Scientist: A phenylalanine on a strand of the target, the DNA-binding transcriptional activator DecR, meets our 90-residue minibinder through both its ring and its backbone.

The target sequence is: MLDKIDRKLLCLLQQDCTLSLQALADAVNLTTTPCWKRLKRLEDDGILLGRVALLDPEKLGLGLTAFVLIKTQHHSSEWYCRFVTVVSEMPEVLGFWRMAGEYDYLMRVQVADMKRYDDFYKRLVNSVPGLSDVTSSFAMEQIKYTTSLPIE

The starting binder is: GKKIILFELDFEFESKKTGASQPVNIAVFYENGFLHARIRVREKNPNAFDLSLIFELLEEILKILKEKKKLDIEKLEKRGEEIKKELEKQ

Predicted starting complex, target first:
């Protein structure tokens, strides 16, 4: 169970993962050893998954965001495993979910422009048989995007 | 929710070489206050055609909307018919 100190450490790391152990310990009024033990436990328990840099896709020339909804007539575990393997290896796919509802899957795709999206689309439909309905919706504006979870 | 269509092409391409057909919908619309730009490819074999011209048309539409300009519906519909003819050559 997470206590208030654990939650504070996670909140701090979500805002700035470059904080030193000393800085984190100071922020929660611990010495470094008990602070380190808490962080290690959070990692070992699979709560703290890792640390990554955040980048601006527009400034990197990757300004097109697409949300792709997929239906399939294939529901076998063999087809599922192949589909997941193919999509998981596509670097353009930043998110991939199995859906409840009319569609079976949702992808978030990030590419430079529509020409690169066409290249991605061709690879997807040629690599995965049985995609019977591919609906692409394009973001007009990214109003908010964060990886920060609302921990209390 | 309430849907307000700004632009829609909803038609079927048929290959003159193979006889294959491809229903395609391109739509720009408001629904529940959100602006959508969408291409929907419906068929069990969505790779029957090279759809690059459709994606080029959608890019033009997105550029116009991002610049907050008015869509020329007649021009876009004419462009859609030209693309339909070109796709049917595949």
């Amino acid at each position: 169970m997470l206590d208030k100190i654990d939650r504070k450490l996670l909140c701090l790391l979500q805002q700035d993962c470059t904080l030193s152990l000393q800085a984190l310990a100071d922020a929660v009024n611990l010495t470094t050893t008990p602070c380190w033990k808490r962080l290690k436990r959070l990692e070992d328990d699979g709560i703290l998954l890792g640390r990554v840099a955040l980048l601006d896709p527009e400034k990197l020339g990757l300004g097109l965001t697409a949300f792709v909804l997929i239906k399939t007539q294939h529901h076998s575990s063999e087809w599922y495993c192949r589909f997941v393997t193919v999509v998981s290896e596509m670097p353009e796919v930043l998110g991939f979910w199995r859906m409840a509802g009319e569609y079976d899957y949702l992808m978030r795709v990030q590419v430079a422009d529509m020409k690169r999206y066409d290249d991605f689309y061709k690879r997807l439909v040629n690599s995965v048989p049985g995609l019977s309905d591919v609906t692409s919706s394009f973001a007009m504006e990214q109003i908010k995007y964060t990886t920060s979870l609302p921990i209390e | 929710g309430k849907k307000i269509i700004l632009f829609e092409l909803d038609f079927e391409f048929e290959s003159k070489k193979t006889g294959a057909s491809q229903p395609v919908n391109i739509a720009v619309f408001y629904e529940n206050g959100f602006l959508h730009a969408r291409i929907r490819v419906r068929e069990k074999n969505p790779n029957a055609f090279d759809l690059s011209l459709i994606f080029e048309l959608l890019e033009e539409i997105l550029k116009i909307l991002k610049e907050k300009k008015k869509l020329d519906i007649e021009k876009l519909e004419k462009r859609g018919e030209e693309i339909k003819k070109e796709l049917e050559k595949q």

Colleague: That is target Phe138. The binder's third strand pairs with the strand carrying it, while the binder's first helix lies against target Met114, Tyr121 and Met140. All the structures and effects we discuss are computational predictions, evaluated where the proteins meet, rather than measurements.

Scientist: The first round combines A37V in the third strand, N45M in the following loop and S52T in the first helix. What happens?

Colleague: Together they are predicted to strengthen binding, and this becomes the working design. Binder Ala37 paired with the backbone of target Phe138; in a shifted pose, Val37 pairs with target Ser136 and rests against Phe138, whose backbone now bonds to binder Leu35. Unlike the asparagine, Met45 settles against target Val125, Asp133 and Val134. Thr52 hydrogen-bonds to target Asp118 and Lys122, which serine only grazed. No single mutation can take the credit.

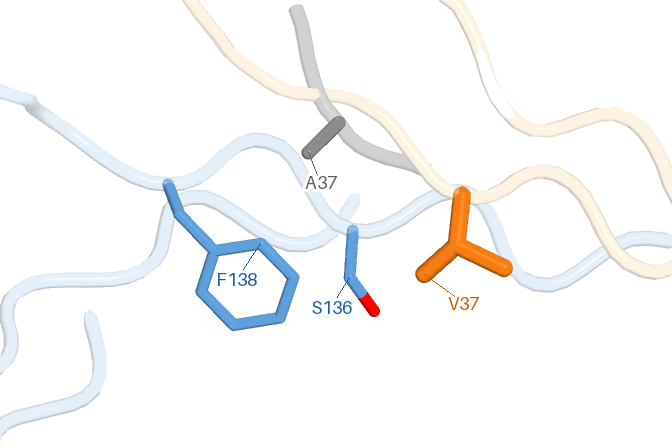
A37V by target Ser136 and Phe138, with the old binder laid onto the new pose, the old side chain gray, the new one orange and target residues blue. In every panel, a dashed line is a polar contact in that particular model; the text follows the consensus of the predictions, so the two can differ.

Scientist: What about L51I, in the loop just before the helix?

Colleague: It is predicted to strengthen binding greatly, and it is carried forward. Both isomers lie against target Tyr121, and binder Thr52 now also nestles against target Asp118. Isoleucine branches closer to the backbone and may seat the loop better, though the contacts hardly explain so large a gain.

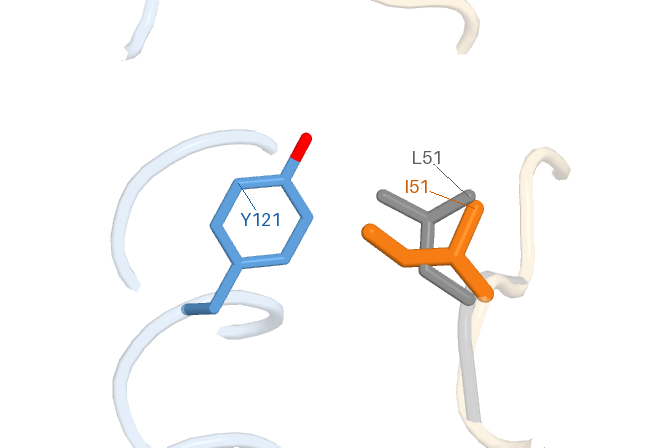
L51I beside target Tyr121.

Scientist: And F13E, in the first strand?

Colleague: Predicted binding weakens, so Phe13 stays. Neither side chain keeps contact with the target, suggesting an indirect effect. Elsewhere, binder Arg40 gains a salt bridge to target Glu102, while binder Met45 loses its backbone bond to target Leu131.

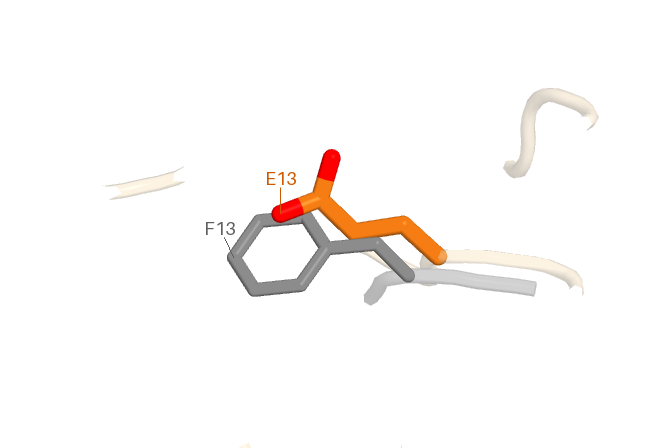
F13E, with no target residue near enough to draw.

Scientist: How do L58A and E59G fare in the first helix?

Colleague: The pair is predicted to strengthen binding, and both join the working design. Leu58 and Glu59 leaned on target Met114, with Glu59 also bonding to its backbone; their replacements scarcely reach it. Binder Phe55 now meets target Phe138, and binder Arg40 hydrogen-bonds to target Tyr103. Less bulk may let the helix settle more favorably.

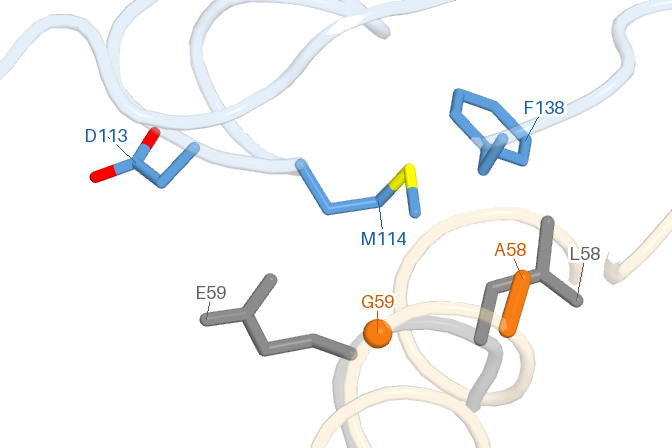
L58A and E59G near target Asp113, Met114 and Phe138.

Scientist: The next round puts V41R and I51N in the loop and F55R in the helix. The result?

Colleague: They are predicted to weaken binding sharply and are dropped. Arg41 keeps the backbone bond to target Ser132, but Asn51 only skims target Tyr121, and Arg55 loses target Phe138. Polar groups probably suit this aromatic patch poorly, although the individual effects can't be separated.

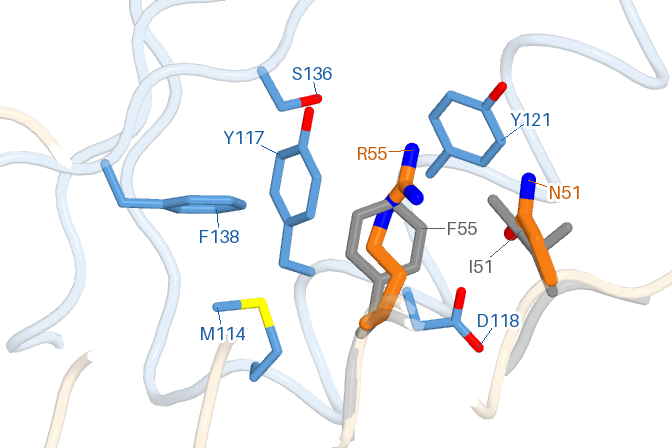
F55R and I51N with target Met114, Tyr117, Asp118, Tyr121 and Phe138.

Scientist: What of L35I in the third strand with E43N in the loop?

Colleague: Binding is expected to be much weaker, so neither is kept. Asn43 gains a backbone bond to target Ser132, but Ile35 loses leucine's backbone bond to target Phe138. Even an isomer may disturb how the strands fit.

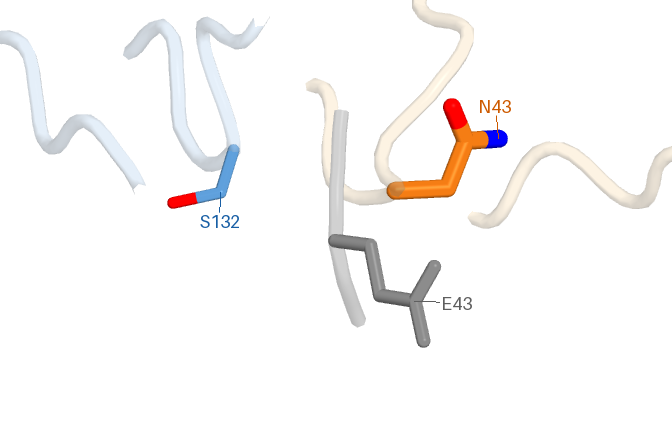
E43N by target Ser132, with the old binder laid onto the new pose.

Scientist: Suppose the third strand takes V37L and the helix L65E?

Colleague: That is predicted to weaken binding severely, and the working design stands. Leu37 trades valine's contacts with target Ser136 and Phe138 for target Met140, and binder Phe34 loses its packing. Glu65 still meets Met140, but a carboxylate is probably a poorer partner than leucine for that nonpolar side chain.

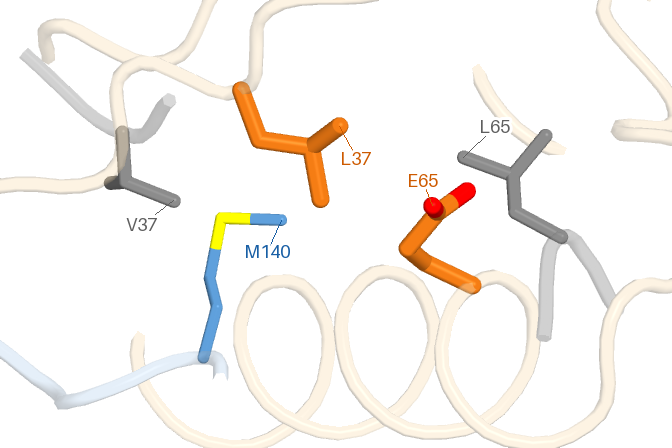
V37L and L65E around target Met140, with the old binder laid onto the new pose.

Scientist: What does F13E do now that Ala58 and Gly59 are in the binder?

Colleague: Predicted binding is about unchanged, and the mutation isn't adopted. The position still has no lasting target contact. Binder Asn47 gains a hydrogen bond to target Asn126 as binder Arg40 loses its bond to target Tyr103. The contacts don't explain why the earlier penalty disappears.

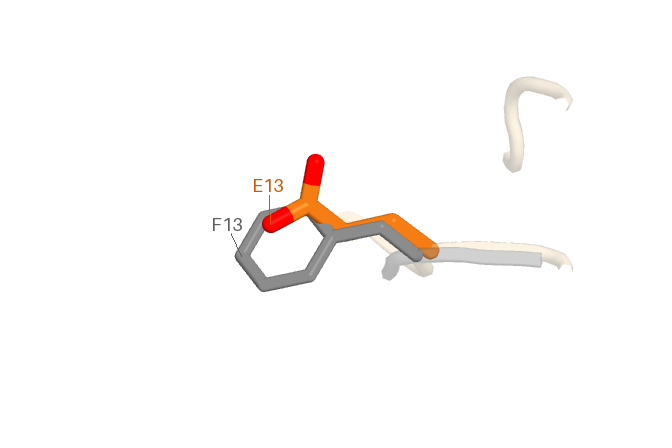
F13E, with no target residue within drawing range.

Scientist: And L35S with R40K, both in the third strand?

Colleague: A large loss of binding is predicted, so both are discarded. Ser35 lets go of target Phe138, and the pose shifts. Lys40 rests on target Thr135, without arginine's salt bridge to target Asp133 or hydrogen bond to target Tyr103. Positive charge alone may not replace arginine's broad hydrogen-bonding group, though L35S could equally drive the shift.

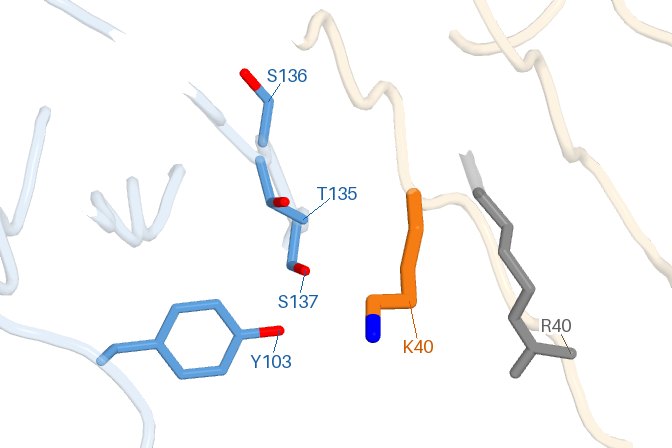
R40K near target Tyr103 and Thr135, with the old binder laid onto the new pose.

Scientist: How about F34V in that strand and M45F in the loop?

Colleague: These are predicted to weaken binding greatly and are left behind. Phe34 covered target Phe67, Ser137 and Ala139, while Met45 lay against target Val125 and the stretch from Leu131 to Val134. In the altered pose, neither replacement holds a contact. Valine may be too short for one site and a rigid ring too awkward for the other.

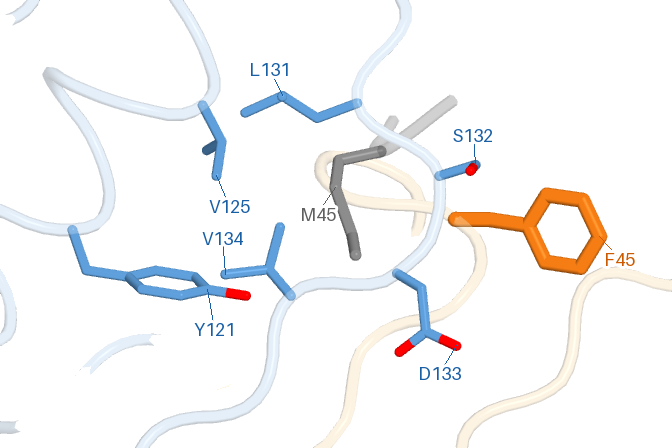
M45F among target Tyr121, Val125 and Leu131 through Val134.

Scientist: What does K66M do in the helix?

Colleague: It is predicted to weaken binding, so lysine remains. Either side chain touches target Met140, and binder Leu62 even regains contact there. The contacts offer no clear reason for the loss.

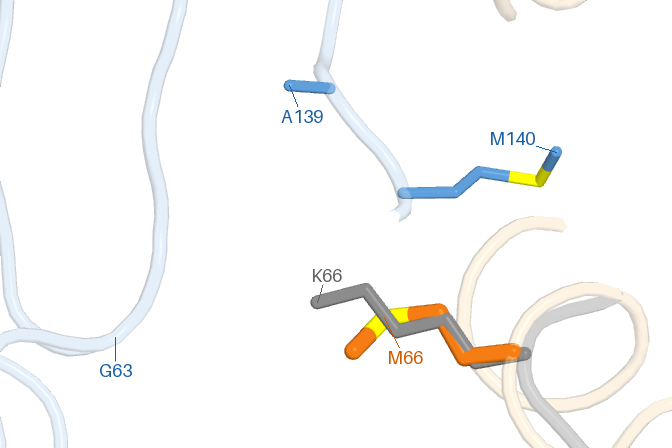
K66M beside target Gly63, Ala139 and Met140.

Scientist: And R40N in the strand, with I51L restoring the loop's leucine?

Colleague: Modelled binding weakens, and neither is retained. Asn40 hydrogen-bonds to target Asp133 but lacks arginine's salt bridge and its bond to target Tyr103. Leu51 still meets target Tyr121, yet it undoes an earlier predicted gain, so the loss can't be assigned to R40N alone.

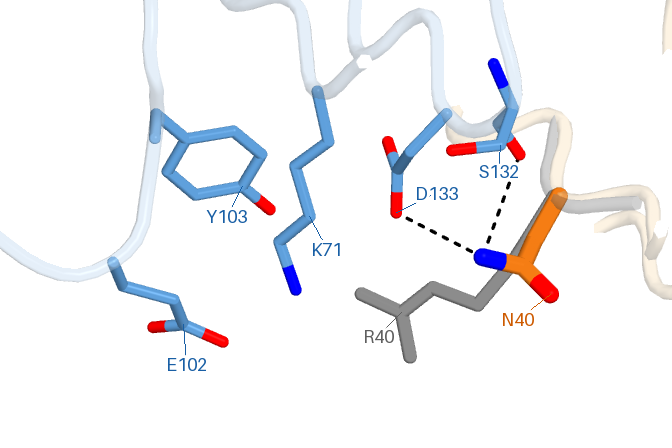
R40N with target Lys71, Glu102, Tyr103 and Asp133.

Scientist: What happens with F55I alone, in the helix?

Colleague: Weaker binding is predicted, so Phe55 stays. Isoleucine keeps target Met114, Tyr117 and Asp118 but loses target Tyr121 and Phe138. Being hydrophobic seems insufficient here; the ring's reach probably lets it span the target's helix and strand.

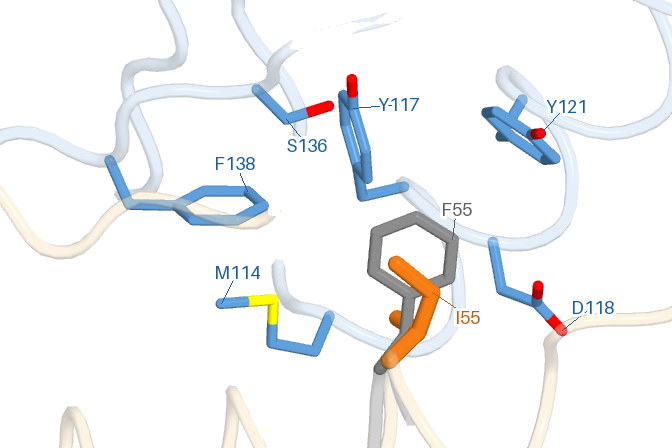
F55I among target Met114, Tyr117, Asp118, Tyr121 and Phe138.

Scientist: This round combines L35P in the strand with E43N and D50L in the loop. What follows?

Colleague: They are predicted to weaken binding drastically and are set aside. The binder can't be placed reliably, so its new contacts are unknown. Proline lacks the amide hydrogen used in strand pairing, and leucine can't reproduce Asp50's salt bridge to target Lys122. Either could contribute.

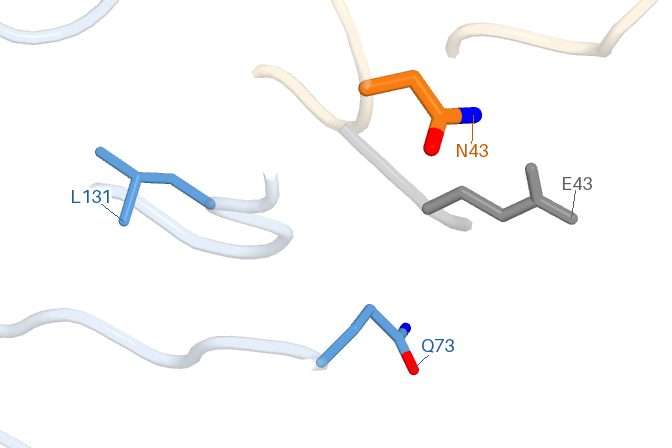
E43N near target Gln73 and Leu131, with the variant laid onto the earlier design's pose.

Scientist: What about R38Q in the strand and I51E in the loop?

Colleague: Predicted binding falls steeply, and the working design is unchanged. Gln38 stays on target Thr135 and adds a hydrogen bond to target Ser137, but Glu51 nearly leaves target Tyr121. The pose moves, and binder Phe34 loses its packing. As with asparagine, a polar residue at binder position 51 may be a poor match for the ring.

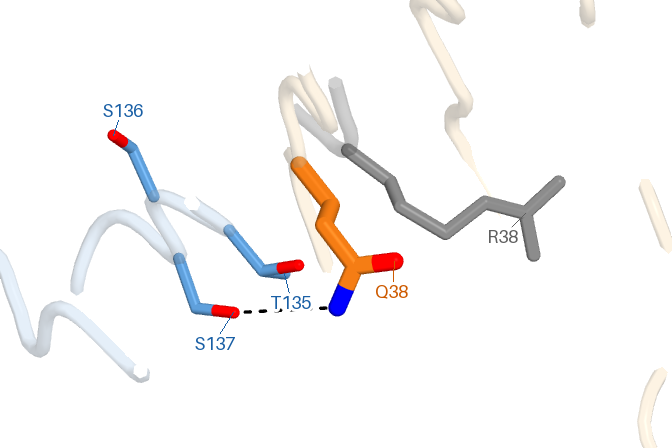
R38Q by target Thr135, Ser136 and Ser137, with the old binder laid onto the new pose.

Scientist: And H36L in the strand alongside K44W in the loop?

Colleague: That combination is predicted to weaken binding and isn't kept. Leu36 still touches target Ser137 but can't make histidine's side-chain hydrogen bond. Trp44 gives up lysine's contact with target Gly130 and merely brushes target Leu131. Either loss might matter.

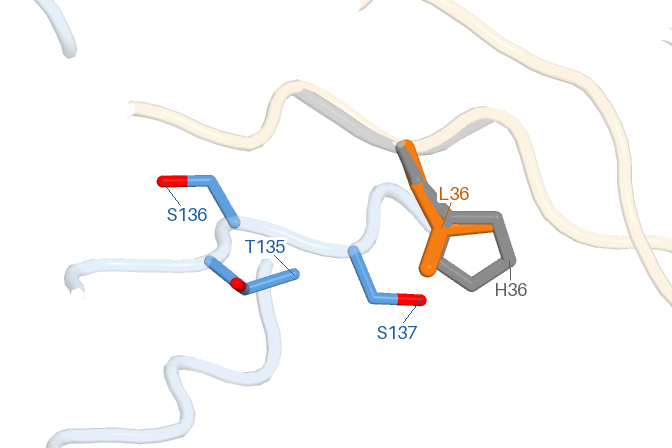
H36L beside target Thr135, Ser136 and Ser137.

Scientist: How do Y30D in the second strand, I39M in the third and F55R in the helix turn out?

Colleague: Much weaker binding is predicted, so none carries forward. The pose shifts, Asp30 loses tyrosine's contact with target Met140, and Met39 loses isoleucine's hold on target Tyr121 and Val134. Arg55 forms a salt bridge with target Asp118 but leaves target Tyr117 and Phe138. The new charge pair apparently can't offset the lost packing.

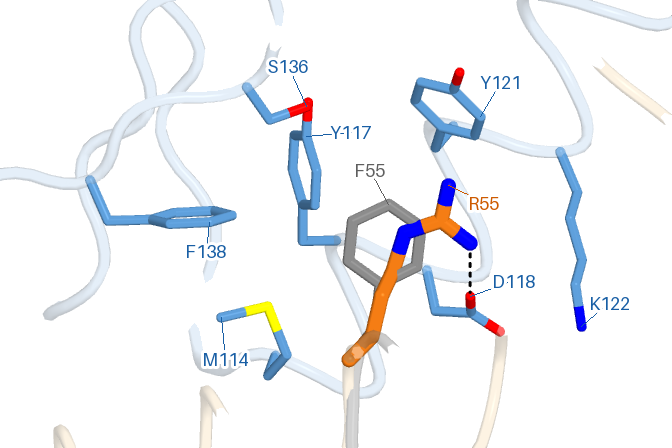
F55R among target Met114, Tyr117, Asp118, Tyr121 and Phe138.

Scientist: What comes of R42K, E43Q and K44R, all in the loop?

Colleague: They leave predicted binding about level, and the working design stays. Binder positions 42 and 43 still only graze the target around Gln73 and Ser132, and Arg44 meets target Gly130 as lysine did. This edge seems to tolerate similar polar residues.

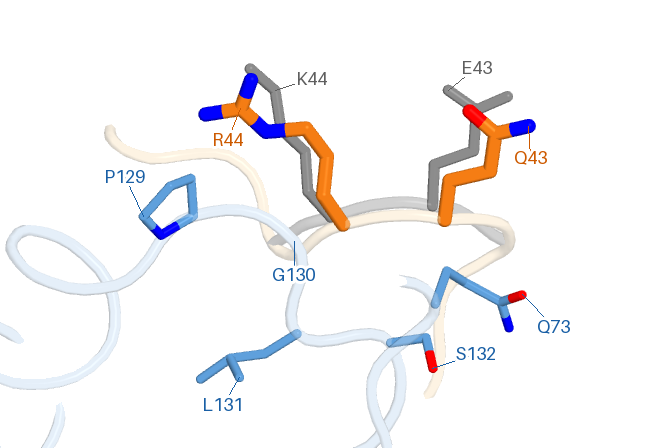
E43Q and K44R near target Gln73, Gly130, Leu131 and Ser132.

Scientist: Which design is best overall?

Colleague: The one from the fourth round, carrying A37V, N45M, L51I, S52T, L58A and E59G. It is predicted to bind far more strongly than the start, with a confidently modelled interface.

Its sequence is: GKKIILFELDFEFESKKTGASQPVNIAVFYENGFLHVRIRVREKMPNAFDITLIFELAGEILKILKEKKKLDIEKLEKRGEEIKKELEKQ

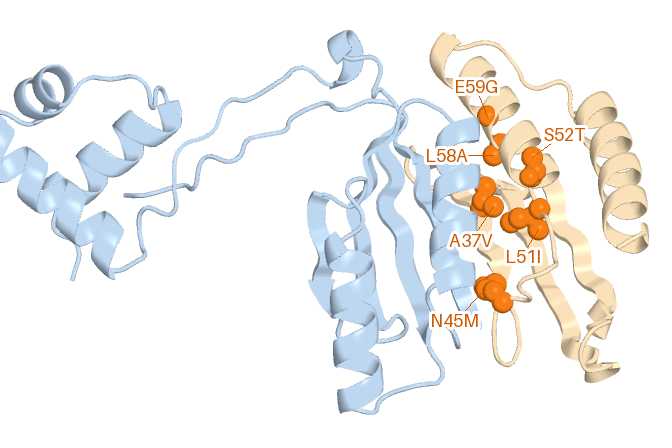
The final complex, with the target pale blue, the binder pale orange and side chains that differ from the start as orange spheres.

Scientist: So what does this target want from a binder?

Colleague: The predictions favor backbone pairing along target Ser132 to Phe138, supplied by binder Leu35, Val37, Ile39 and Val41. Around it, they favor an aromatic Phe34 against target Phe67, a hydrogen-bonding His36 by target Ser137, a long, positive Arg40 at target Asp133 and a flexible Met45 near target Val125, though those preferences come from combined mutations. The clearest evidence is for the binder's branched Ile51 against target Tyr121 and its Phe55 ring reaching both Tyr121 and Phe138. Binder Thr52 and small residues at 58 and 59 are favored within their combinations.

The predictions argue against polar replacements at binder positions 51 and 55, and against mutations that disturb the strand pairing. Nor do they reward hydrophobicity everywhere: beside target Met140, they prefer lysine to methionine at binder position 66.